Engineer: The binder covers a patch of helices, loops and strand, with three consecutive glutamates, on an antibiotic biosynthesis monooxygenase from Bacillaceae.

The target is: MIYITAYMNVKREYRDTFLEKVKELIERSNEEEGNYSYRLYEEVDQSNQFVMLEQWRDQHAIDLHNQSEHFQTFFDFAKKILNEPLTIKRFINDDD

The starting antibody Fv is: VH: EVQLVQSGAEVKKPGASVKVSCKASGYNFTSDFMHWVRQAPGQGLEWMGRIKPNSGKTNYAQKFQGRVTMTRDTSISTAYMELSRLRSDDTAVYYCARGFMQYWGQGTLVTVSS VL: QSVLTQPPSVSEAPRQRVTISCSGSSSNTGRYVVHWYQQLPGKAPKLLIYYDDERPAGVSDRFSGSKSGTSASLAISGLQSEDEADYYCAAYYRSTFRYVFGGGTKLTVL

Backbone model:
Amino acid sequence: MIYITAYMNVKREYRDTFLEKVKELIERSNEEEGNYSYRLYEEVDQSNQFVMLEQWRDQHAIDLHNQSEHFQTFFDFAKKILNEPLTIKRFINDDD
Amino acid sequence: EVQLVQSGAEVKKPGASVKVSCKASGYNFTSDFMHWVRQAPGQGLEWMGRIKPNSGKTNYAQKFQGRVTMTRDTSISTAYMELSRLRSDDTAVYYCARGFMQYWGQGTLVTVSS
Amino acid sequence: QSVLTQPPSVSEAPRQRVTISCSGSSSNTGRYVVHWYQQLPGKAPKLLIYYDDERPAGVSDRFSGSKSGTSASLAISGLQSEDEADYYCAAYYRSTFRYVFGGGTKLTVL
Repeated sequence: MIYITAYMNVKREYRDTFLEKVKELIERSNEEEGNYSYRLYEEVDQSNQFVMLEQWRDQHAIDLHNQSEHFQTFFDFAKKILNEPLTIKRFINDDD
Repeated sequence: EVQLVQSGAEVKKPGASVKVSCKASGYNFTSDFMHWVRQAPGQGLEWMGRIKPNSGKTNYAQKFQGRVTMTRDTSISTAYMELSRLRSDDTAVYYCARGFMQYWGQGTLVTVSS
Repeated sequence: QSVLTQPPSVSEAPRQRVTISCSGSSSNTGRYVVHWYQQLPGKAPKLLIYYDDERPAGVSDRFSGSKSGTSASLAISGLQSEDEADYYCAAYYRSTFRYVFGGGTKLTVL
């Protein structure tokens, strides 16, 4: 099991566009083989501070996700609308 | 150990429906896709579709769109495949398979005859 | 579903090597990965190769997979009588999240 956290500080003027575009990313990513979950959360009382929490079976699944059109399209859009660079952390969980 | 245990063989008449169950154990049922694959006597494997148990979202092969319904009950870790408007060429062994089909159920023979 | 073509049968002598092909449609623009399955008579299929060339634990290194363009291959070396089975490729199409099985190949060890 591999966990991904992707932090996104979205520019205020792009909030509605971000939420619209991220919907397709979430839907398509949850359809990928080897995806266990792909969920977007927002920090309470800090608007536009988002985290994507992801669970993947293995590195092959993540590699295919990173090559996907829905990820690359969203990633290119996200670079233009974040206040700071996207922060991604990867955790390997060996429990069962 | 991962196990997929399917319901028993069924005999149906043309025009009826059949619902096959697949009870999963030994892994997190809600996270991984469950596939359904059938095999008519003496024929090859045919992918019917899949369901993601946590969301209930399905993807069906075009051939079965409109006749197949895949569901699940997460409280008992069980996936279901229902095929309607049965005809004789639906006679097959129906398998459930987890993920990228690395684990398979034992198969369920469905016979459609008048 | 004629997207994946396999030879209907192949045969080869014991201790030899055989290759089973799996060819996609030339009109298919979607990227895909290939999994391979062995089906012994009267049994459910068993995974042999996944993601084109990966071998799961417990599968003999006599089995290997490869993929180039729209063509994939399963190779079996050191053929044994217990390798007599039906072999299926399955393509996972990454853009549509759908699977297609090849028609299957019956292997006979003579």

Analyst: All structures and binding outcomes here are computed predictions, not measurements. Numbering is sequential along each chain. HC and LC mark the binder's heavy and light chains, and unmarked residues are the target's. Each round modifies the reference, the best design so far.

Engineer: Would HC arginine 50 to valine with LC valine 33 to tryptophan bind less well than the start?

Analyst: Yes, far less well, by prediction. In the reference, HC Arg50 hydrogen-bonds to the Glu31 backbone and LC Val33 rests against Leu64. Tryptophan may crowd that spot, but the variant has no reliable pose to inspect.

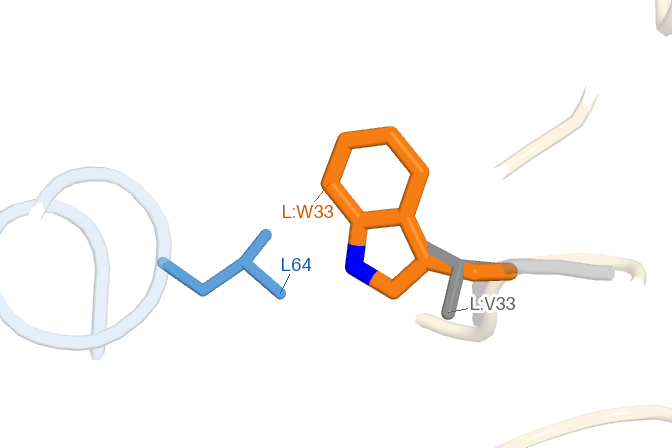
LC valine 33 to tryptophan near Leu64, overlaid on the reference pose, with the old side chain gray, the new orange and the target blue. Dashes in these pictures mark polar contacts in a single prediction; the text counts only contacts that most of the models share.

Engineer: Is HC arginine 50 to glutamate with HC asparagine 59 to aspartate stronger or weaker?

Analyst: Far weaker, as modelled. Both original residues hydrogen-bond to Glu31. Two acids there would plausibly repel it, though the variant's placement is uncertain.

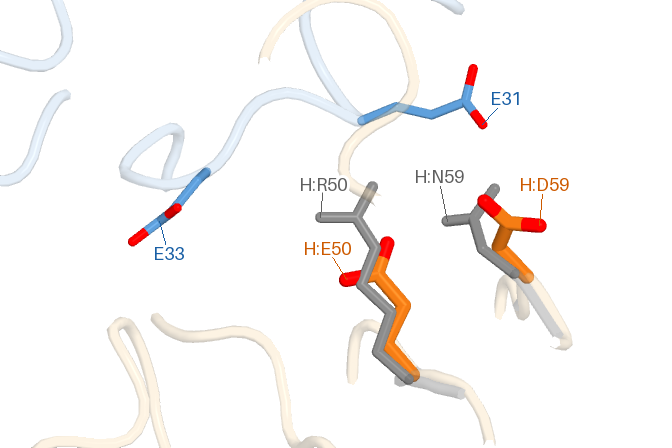
HC arginine 50 to glutamate and asparagine 59 to aspartate near Glu31 and Glu33, overlaid on the reference pose.

Engineer: HC arginine 50 to tyrosine, LC arginine 94 to aspartate and LC tyrosine 99 to glycine: help, hindrance or neither?

Analyst: A large predicted hindrance. The original side chains hydrogen-bond to the Glu31 backbone, Gln67 and Glu33, respectively. Losing all three may be too much, but no dependable pose emerges.

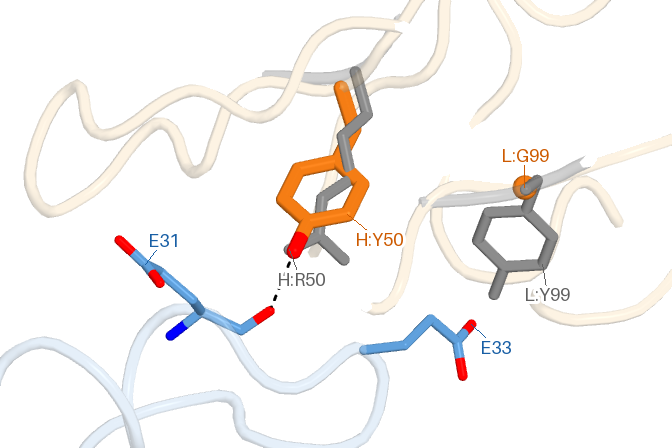
HC arginine 50 to tyrosine and LC tyrosine 99 to glycine near Glu31 and Glu33.

Engineer: What's the verdict on HC serine 31 to proline, HC aspartate 32 to isoleucine and LC tyrosine 51 to threonine?

Analyst: Unfavorable: much weaker predicted binding. In the reference, both HC residues touch Tyr36, HC Asp32 forms a salt bridge with Arg57, and LC Tyr51 covers His60 and Leu64. The variant cannot be placed confidently, but isoleucine lacks the charge and threonine the reach.

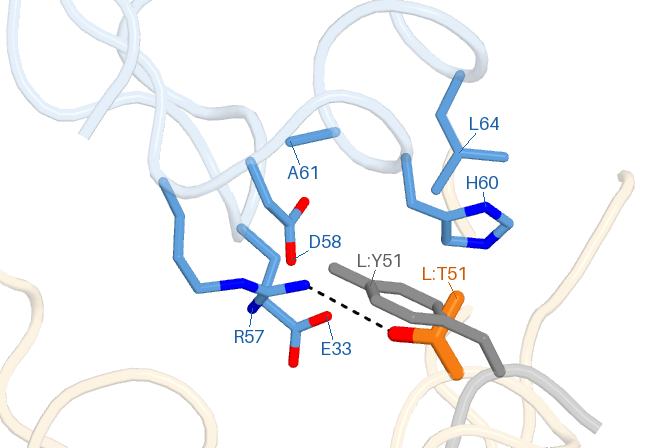
LC tyrosine 51 to threonine near His60 and Leu64.

Engineer: Do HC aspartate 32 to asparagine, HC glycine 99 to isoleucine and LC tyrosine 51 to asparagine enhance binding?

Analyst: No, predicted binding falls sharply, with no trustworthy pose. HC Gly99 only grazes Glu33 and Arg57. Again the acid facing Arg57 and the ring covering Leu64 disappear together, so either could matter.

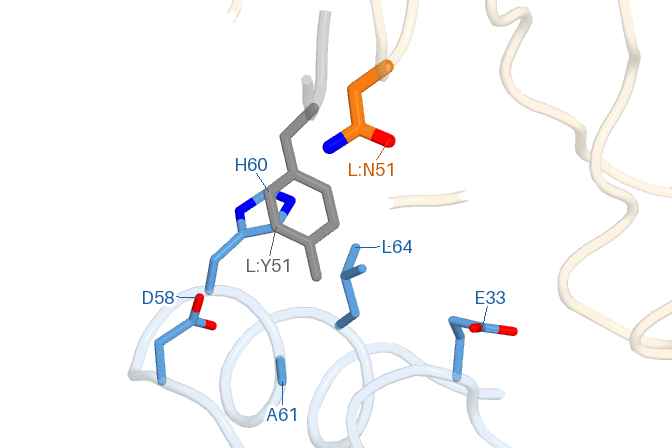
LC tyrosine 51 to asparagine near His60 and Leu64.

Engineer: Do HC glycine 99 to serine, LC arginine 94 to lysine and LC phenylalanine 97 to tyrosine improve binding, or are they a liability?

Analyst: Neither; the prediction is neutral. The HC Ser99 backbone hydrogen-bonds to Arg57, and LC Tyr97 to Arg28. Losses may offset this, including LC Arg94's bond to Gln67 and LC Phe97's contact with His70.

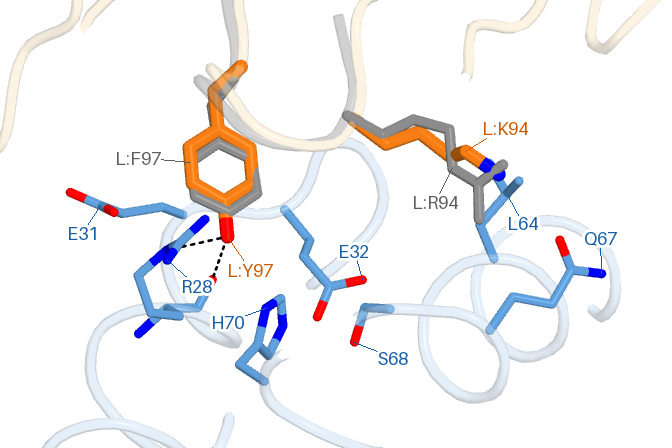
LC phenylalanine 97 to tyrosine and arginine 94 to lysine near Arg28, Leu64 and Gln67.

Engineer: Would HC serine 31 to asparagine, LC proline 56 to alanine and LC arginine 94 to leucine bind less well?

Analyst: No, the variant is predicted to bind better and becomes the reference. HC Asn31 still touches Tyr36, and LC Ala56 makes no lasting contact. LC Leu94 keeps Leu64 but releases Gln67, which now hydrogen-bonds to LC Arg31. That handover may help, though no replacement is tested alone.

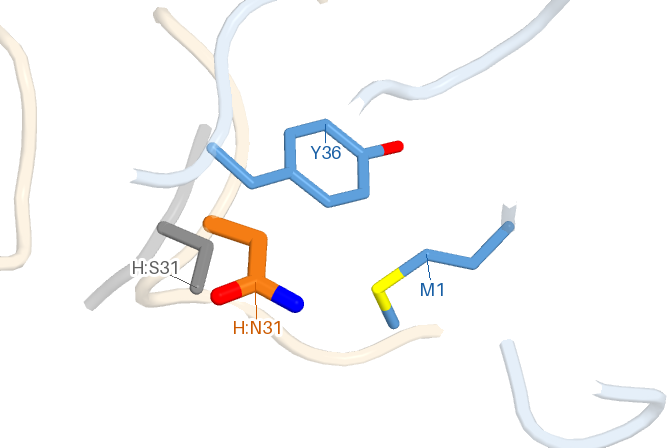
HC serine 31 to asparagine near Met1 and Tyr36.

Engineer: Is HC asparagine 54 to methionine with LC phenylalanine 97 to lysine stronger or weaker?

Analyst: Weaker, by prediction. HC Met54 trades a hydrogen bond to the Tyr36 backbone for contact with Ser37. LC Lys97 replaces a ring lying across Arg28, Glu31 and Glu32 with a positive charge that probably repels Arg28.

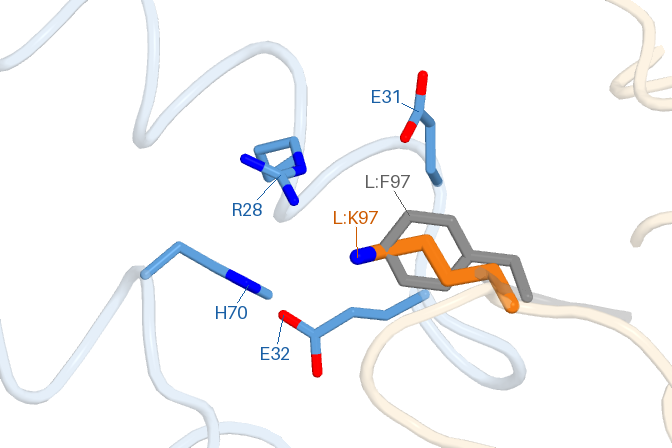
LC phenylalanine 97 to lysine near Arg28, Glu31 and Glu32.

Engineer: Do HC lysine 57 to histidine and LC tyrosine 92 to phenylalanine help or hinder?

Analyst: They greatly hinder modelled binding. HC His57 holds Glu31 by a hydrogen bond instead of a salt bridge. LC Phe92 still touches Glu33 but lacks the hydroxyl to bond its backbone. Either loss could be responsible.

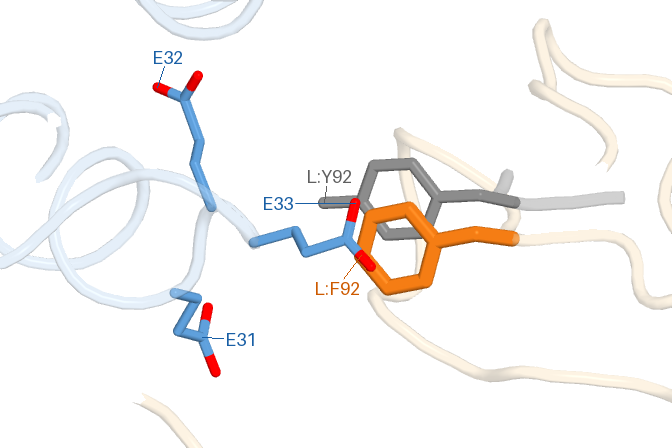
LC tyrosine 92 to phenylalanine near Glu33.

Engineer: What's the verdict on HC tyrosine 27 to phenylalanine with HC arginine 50 to glycine?

Analyst: Indifferent: no real predicted change. HC Tyr27 has only a glancing contact to lose. HC Gly50 drops the Glu31 backbone bond, while HC Lys52 gains one to the Glu32 backbone, perhaps compensating. So losing HC Arg50 need not itself explain the earlier setbacks.

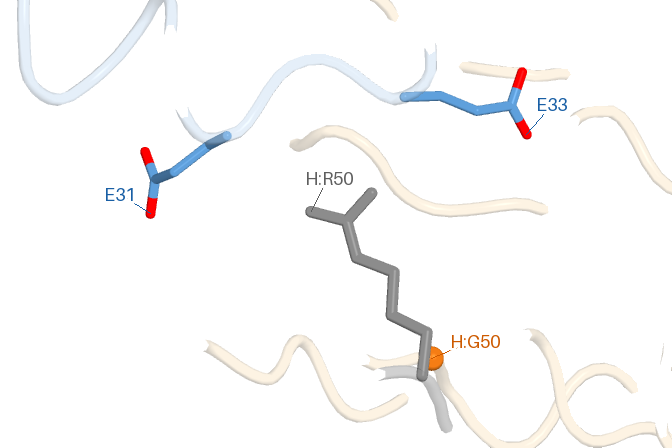
HC arginine 50 to glycine near Glu31 and Glu33.

Engineer: Do HC aspartate 32 to glutamate, HC phenylalanine 33 to histidine and HC phenylalanine 100 to asparagine enhance binding?

Analyst: Yes, they enhance predicted binding, and all carry forward. HC Glu32 keeps the Arg57 salt bridge and adds a hydrogen bond to Tyr36, despite nearing the target's acidic Glu33. HC His33 retains packing against Glu31 and Glu33, while HC Asn100 largely withdraws from Glu33 and Arg57. The longer acid may help, but its share is unresolved.

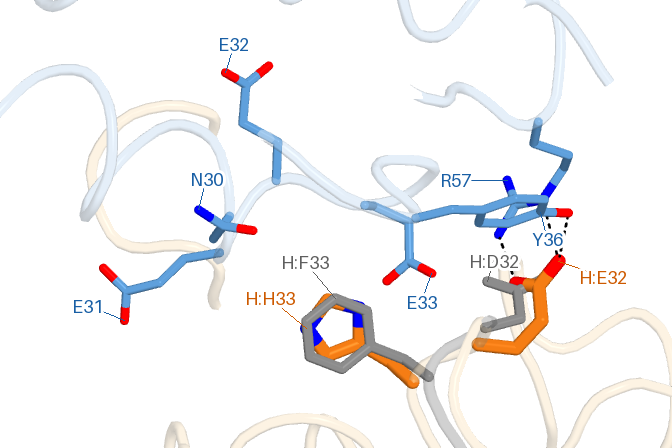
HC aspartate 32 to glutamate and phenylalanine 33 to histidine near Glu33, Tyr36 and Arg57.

Engineer: Are LC arginine 31 to histidine, LC phenylalanine 97 to asparagine and LC tyrosine 99 to aspartate an improvement or a liability?

Analyst: A large predicted liability. LC His31 loses the Gln67 hydrogen bond, and LC Asn97 retains only Glu31 from the ring's broad footprint. LC Asp99 swaps a hydrogen bond to Glu33 for likely repulsion.

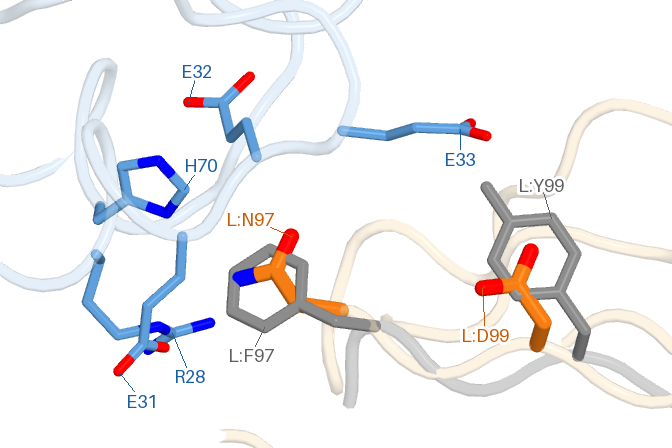
LC phenylalanine 97 to asparagine and tyrosine 99 to aspartate near Arg28, Glu31 and Glu33.

Engineer: Would HC asparagine 100 to leucine, LC tyrosine 32 to phenylalanine and LC serine 95 to lysine bind less well?

Analyst: No, about as well, as computed. HC Leu100 restores packing against Glu33 and Arg57, LC Lys95 adds a salt bridge to Glu69, and LC Phe32 stays clear. However, HC His33 and HC His35 lose contact with Glu33, possibly cancelling the gains.

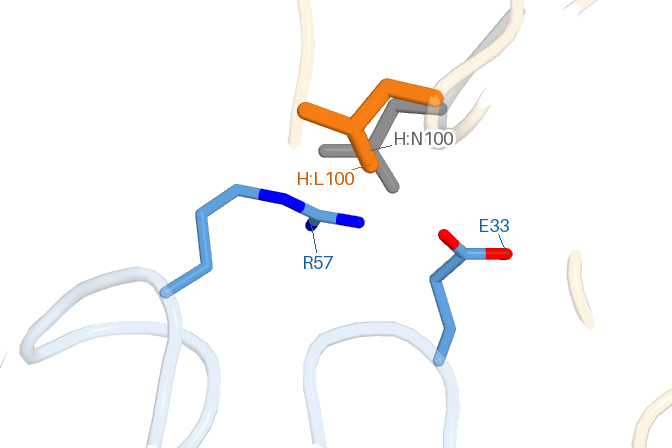
HC asparagine 100 to leucine near Glu33 and Arg57.

Engineer: Is HC glycine 99 to leucine with LC serine 95 to glutamine stronger or weaker?

Analyst: Neither; predicted binding is on par. HC Leu99 finds no stable contact. LC Gln95 touches Glu69 and keeps the bond to Arg28 through its own backbone, which may explain this position's tolerance.

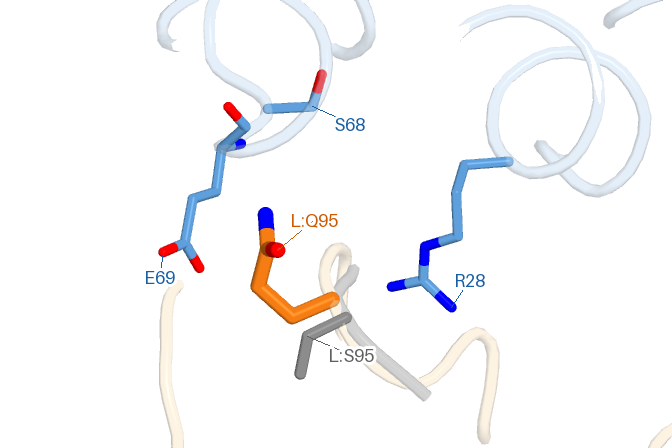
LC serine 95 to glutamine near Arg28 and Glu69.

Engineer: HC arginine 50, HC lysine 57 and LC tyrosine 92, each to histidine: help or hindrance?

Analyst: A severe predicted hindrance, leaving the pose unresolved. The reference uses these residues for salt bridges to Glu33 and Glu31 and bonds to their backbones. Histidine, shorter and mostly uncharged, probably substitutes poorly.

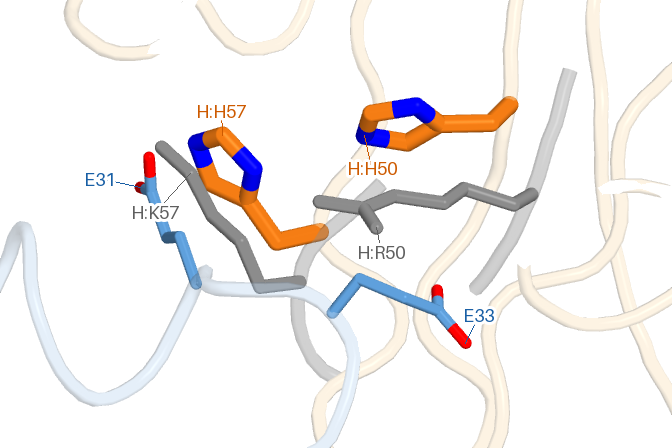
HC lysine 57 and arginine 50, each to histidine, near Glu31 and Glu33.

Engineer: What's the verdict on HC lysine 52 to arginine with LC leucine 94 to asparagine?

Analyst: Favorable: stronger predicted binding, and a new reference. HC Arg52 keeps bonds to the Asn30 and Asn35 backbones, adding their side chains and the Tyr36 backbone. LC Asn94 still touches Leu64 and now hydrogen-bonds to its backbone and to Glu32. Both seem to suit this acceptor-rich surface.

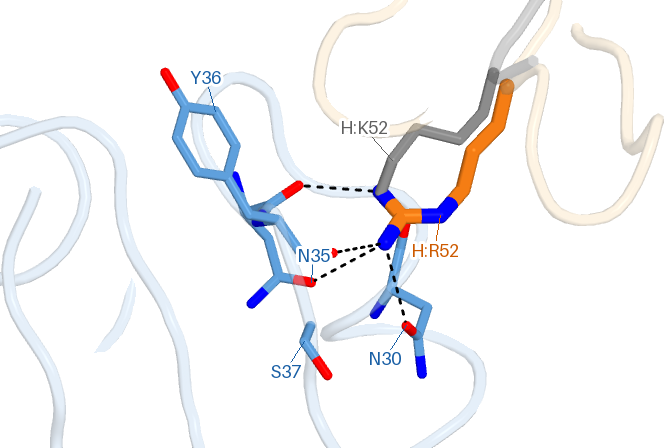
HC lysine 52 to arginine near Asn30, Asn35 and Tyr36.

Engineer: Do HC lysine 57 to glycine, LC glycine 30 to aspartate and LC asparagine 94 to leucine enhance binding?

Analyst: No, they reduce predicted binding. HC Gly57 forfeits the Glu31 salt bridge, and LC Leu94 the hydrogen bonds to Glu32 and Leu64. LC Asp30 stays off the target, making those losses the likelier causes.

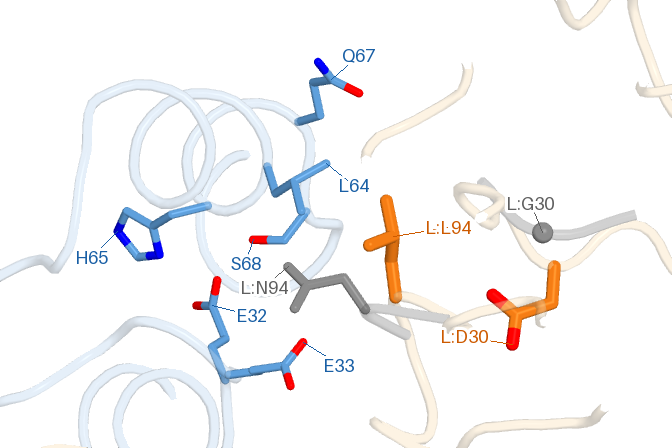
LC asparagine 94 to leucine and glycine 30 to aspartate, with Glu32, Leu64 and Gln67.

Engineer: Which design is best overall?

Analyst: The one combining rounds seven, eleven and sixteen. It is predicted to bind far better than the start, with moderate confidence in its interface.

Its sequence is: VH: EVQLVQSGAEVKKPGASVKVSCKASGYNFTNEHMHWVRQAPGQGLEWMGRIRPNSGKTNYAQKFQGRVTMTRDTSISTAYMELSRLRSDDTAVYYCARGNMQYWGQGTLVTVSS VL: QSVLTQPPSVSEAPRQRVTISCSGSSSNTGRYVVHWYQQLPGKAPKLLIYYDDERAAGVSDRFSGSKSGTSASLAISGLQSEDEADYYCAAYYNSTFRYVFGGGTKLTVL

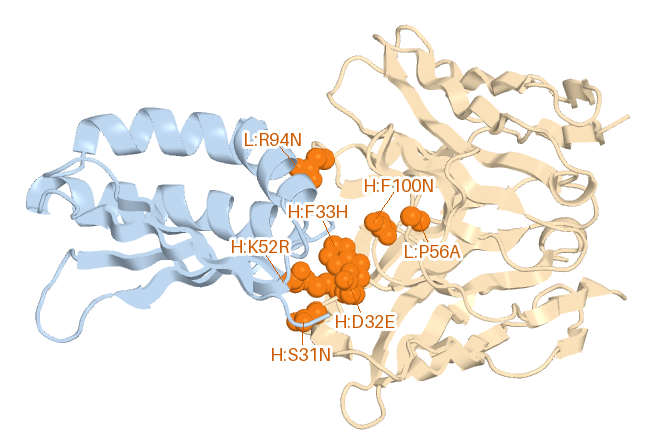
The final complex, target pale blue and binder pale orange, with changed side chains as orange spheres.

Engineer: What does this target want from a binder?

Analyst: The predictions favor positive charges and hydrogen-bond donors around the Glu31 to Glu33 stretch: HC Arg52, HC Lys57, LC Asn94, LC Tyr92 and LC Tyr99. They also favor an acid at HC 32 facing Arg57, a donor at LC 31 for Gln67, and aromatic rings at LC 51 over His60 and Leu64 and at LC 97 against Arg28. HC 100 and LC 95 tolerate variety.

They disfavor new acids at HC 50, HC 59 or LC 99, lysine at LC 97, and trimming side chains that reach the glutamates, although glycine at HC 50 is tolerated. Since every round combines replacements, these individual preferences remain inferences.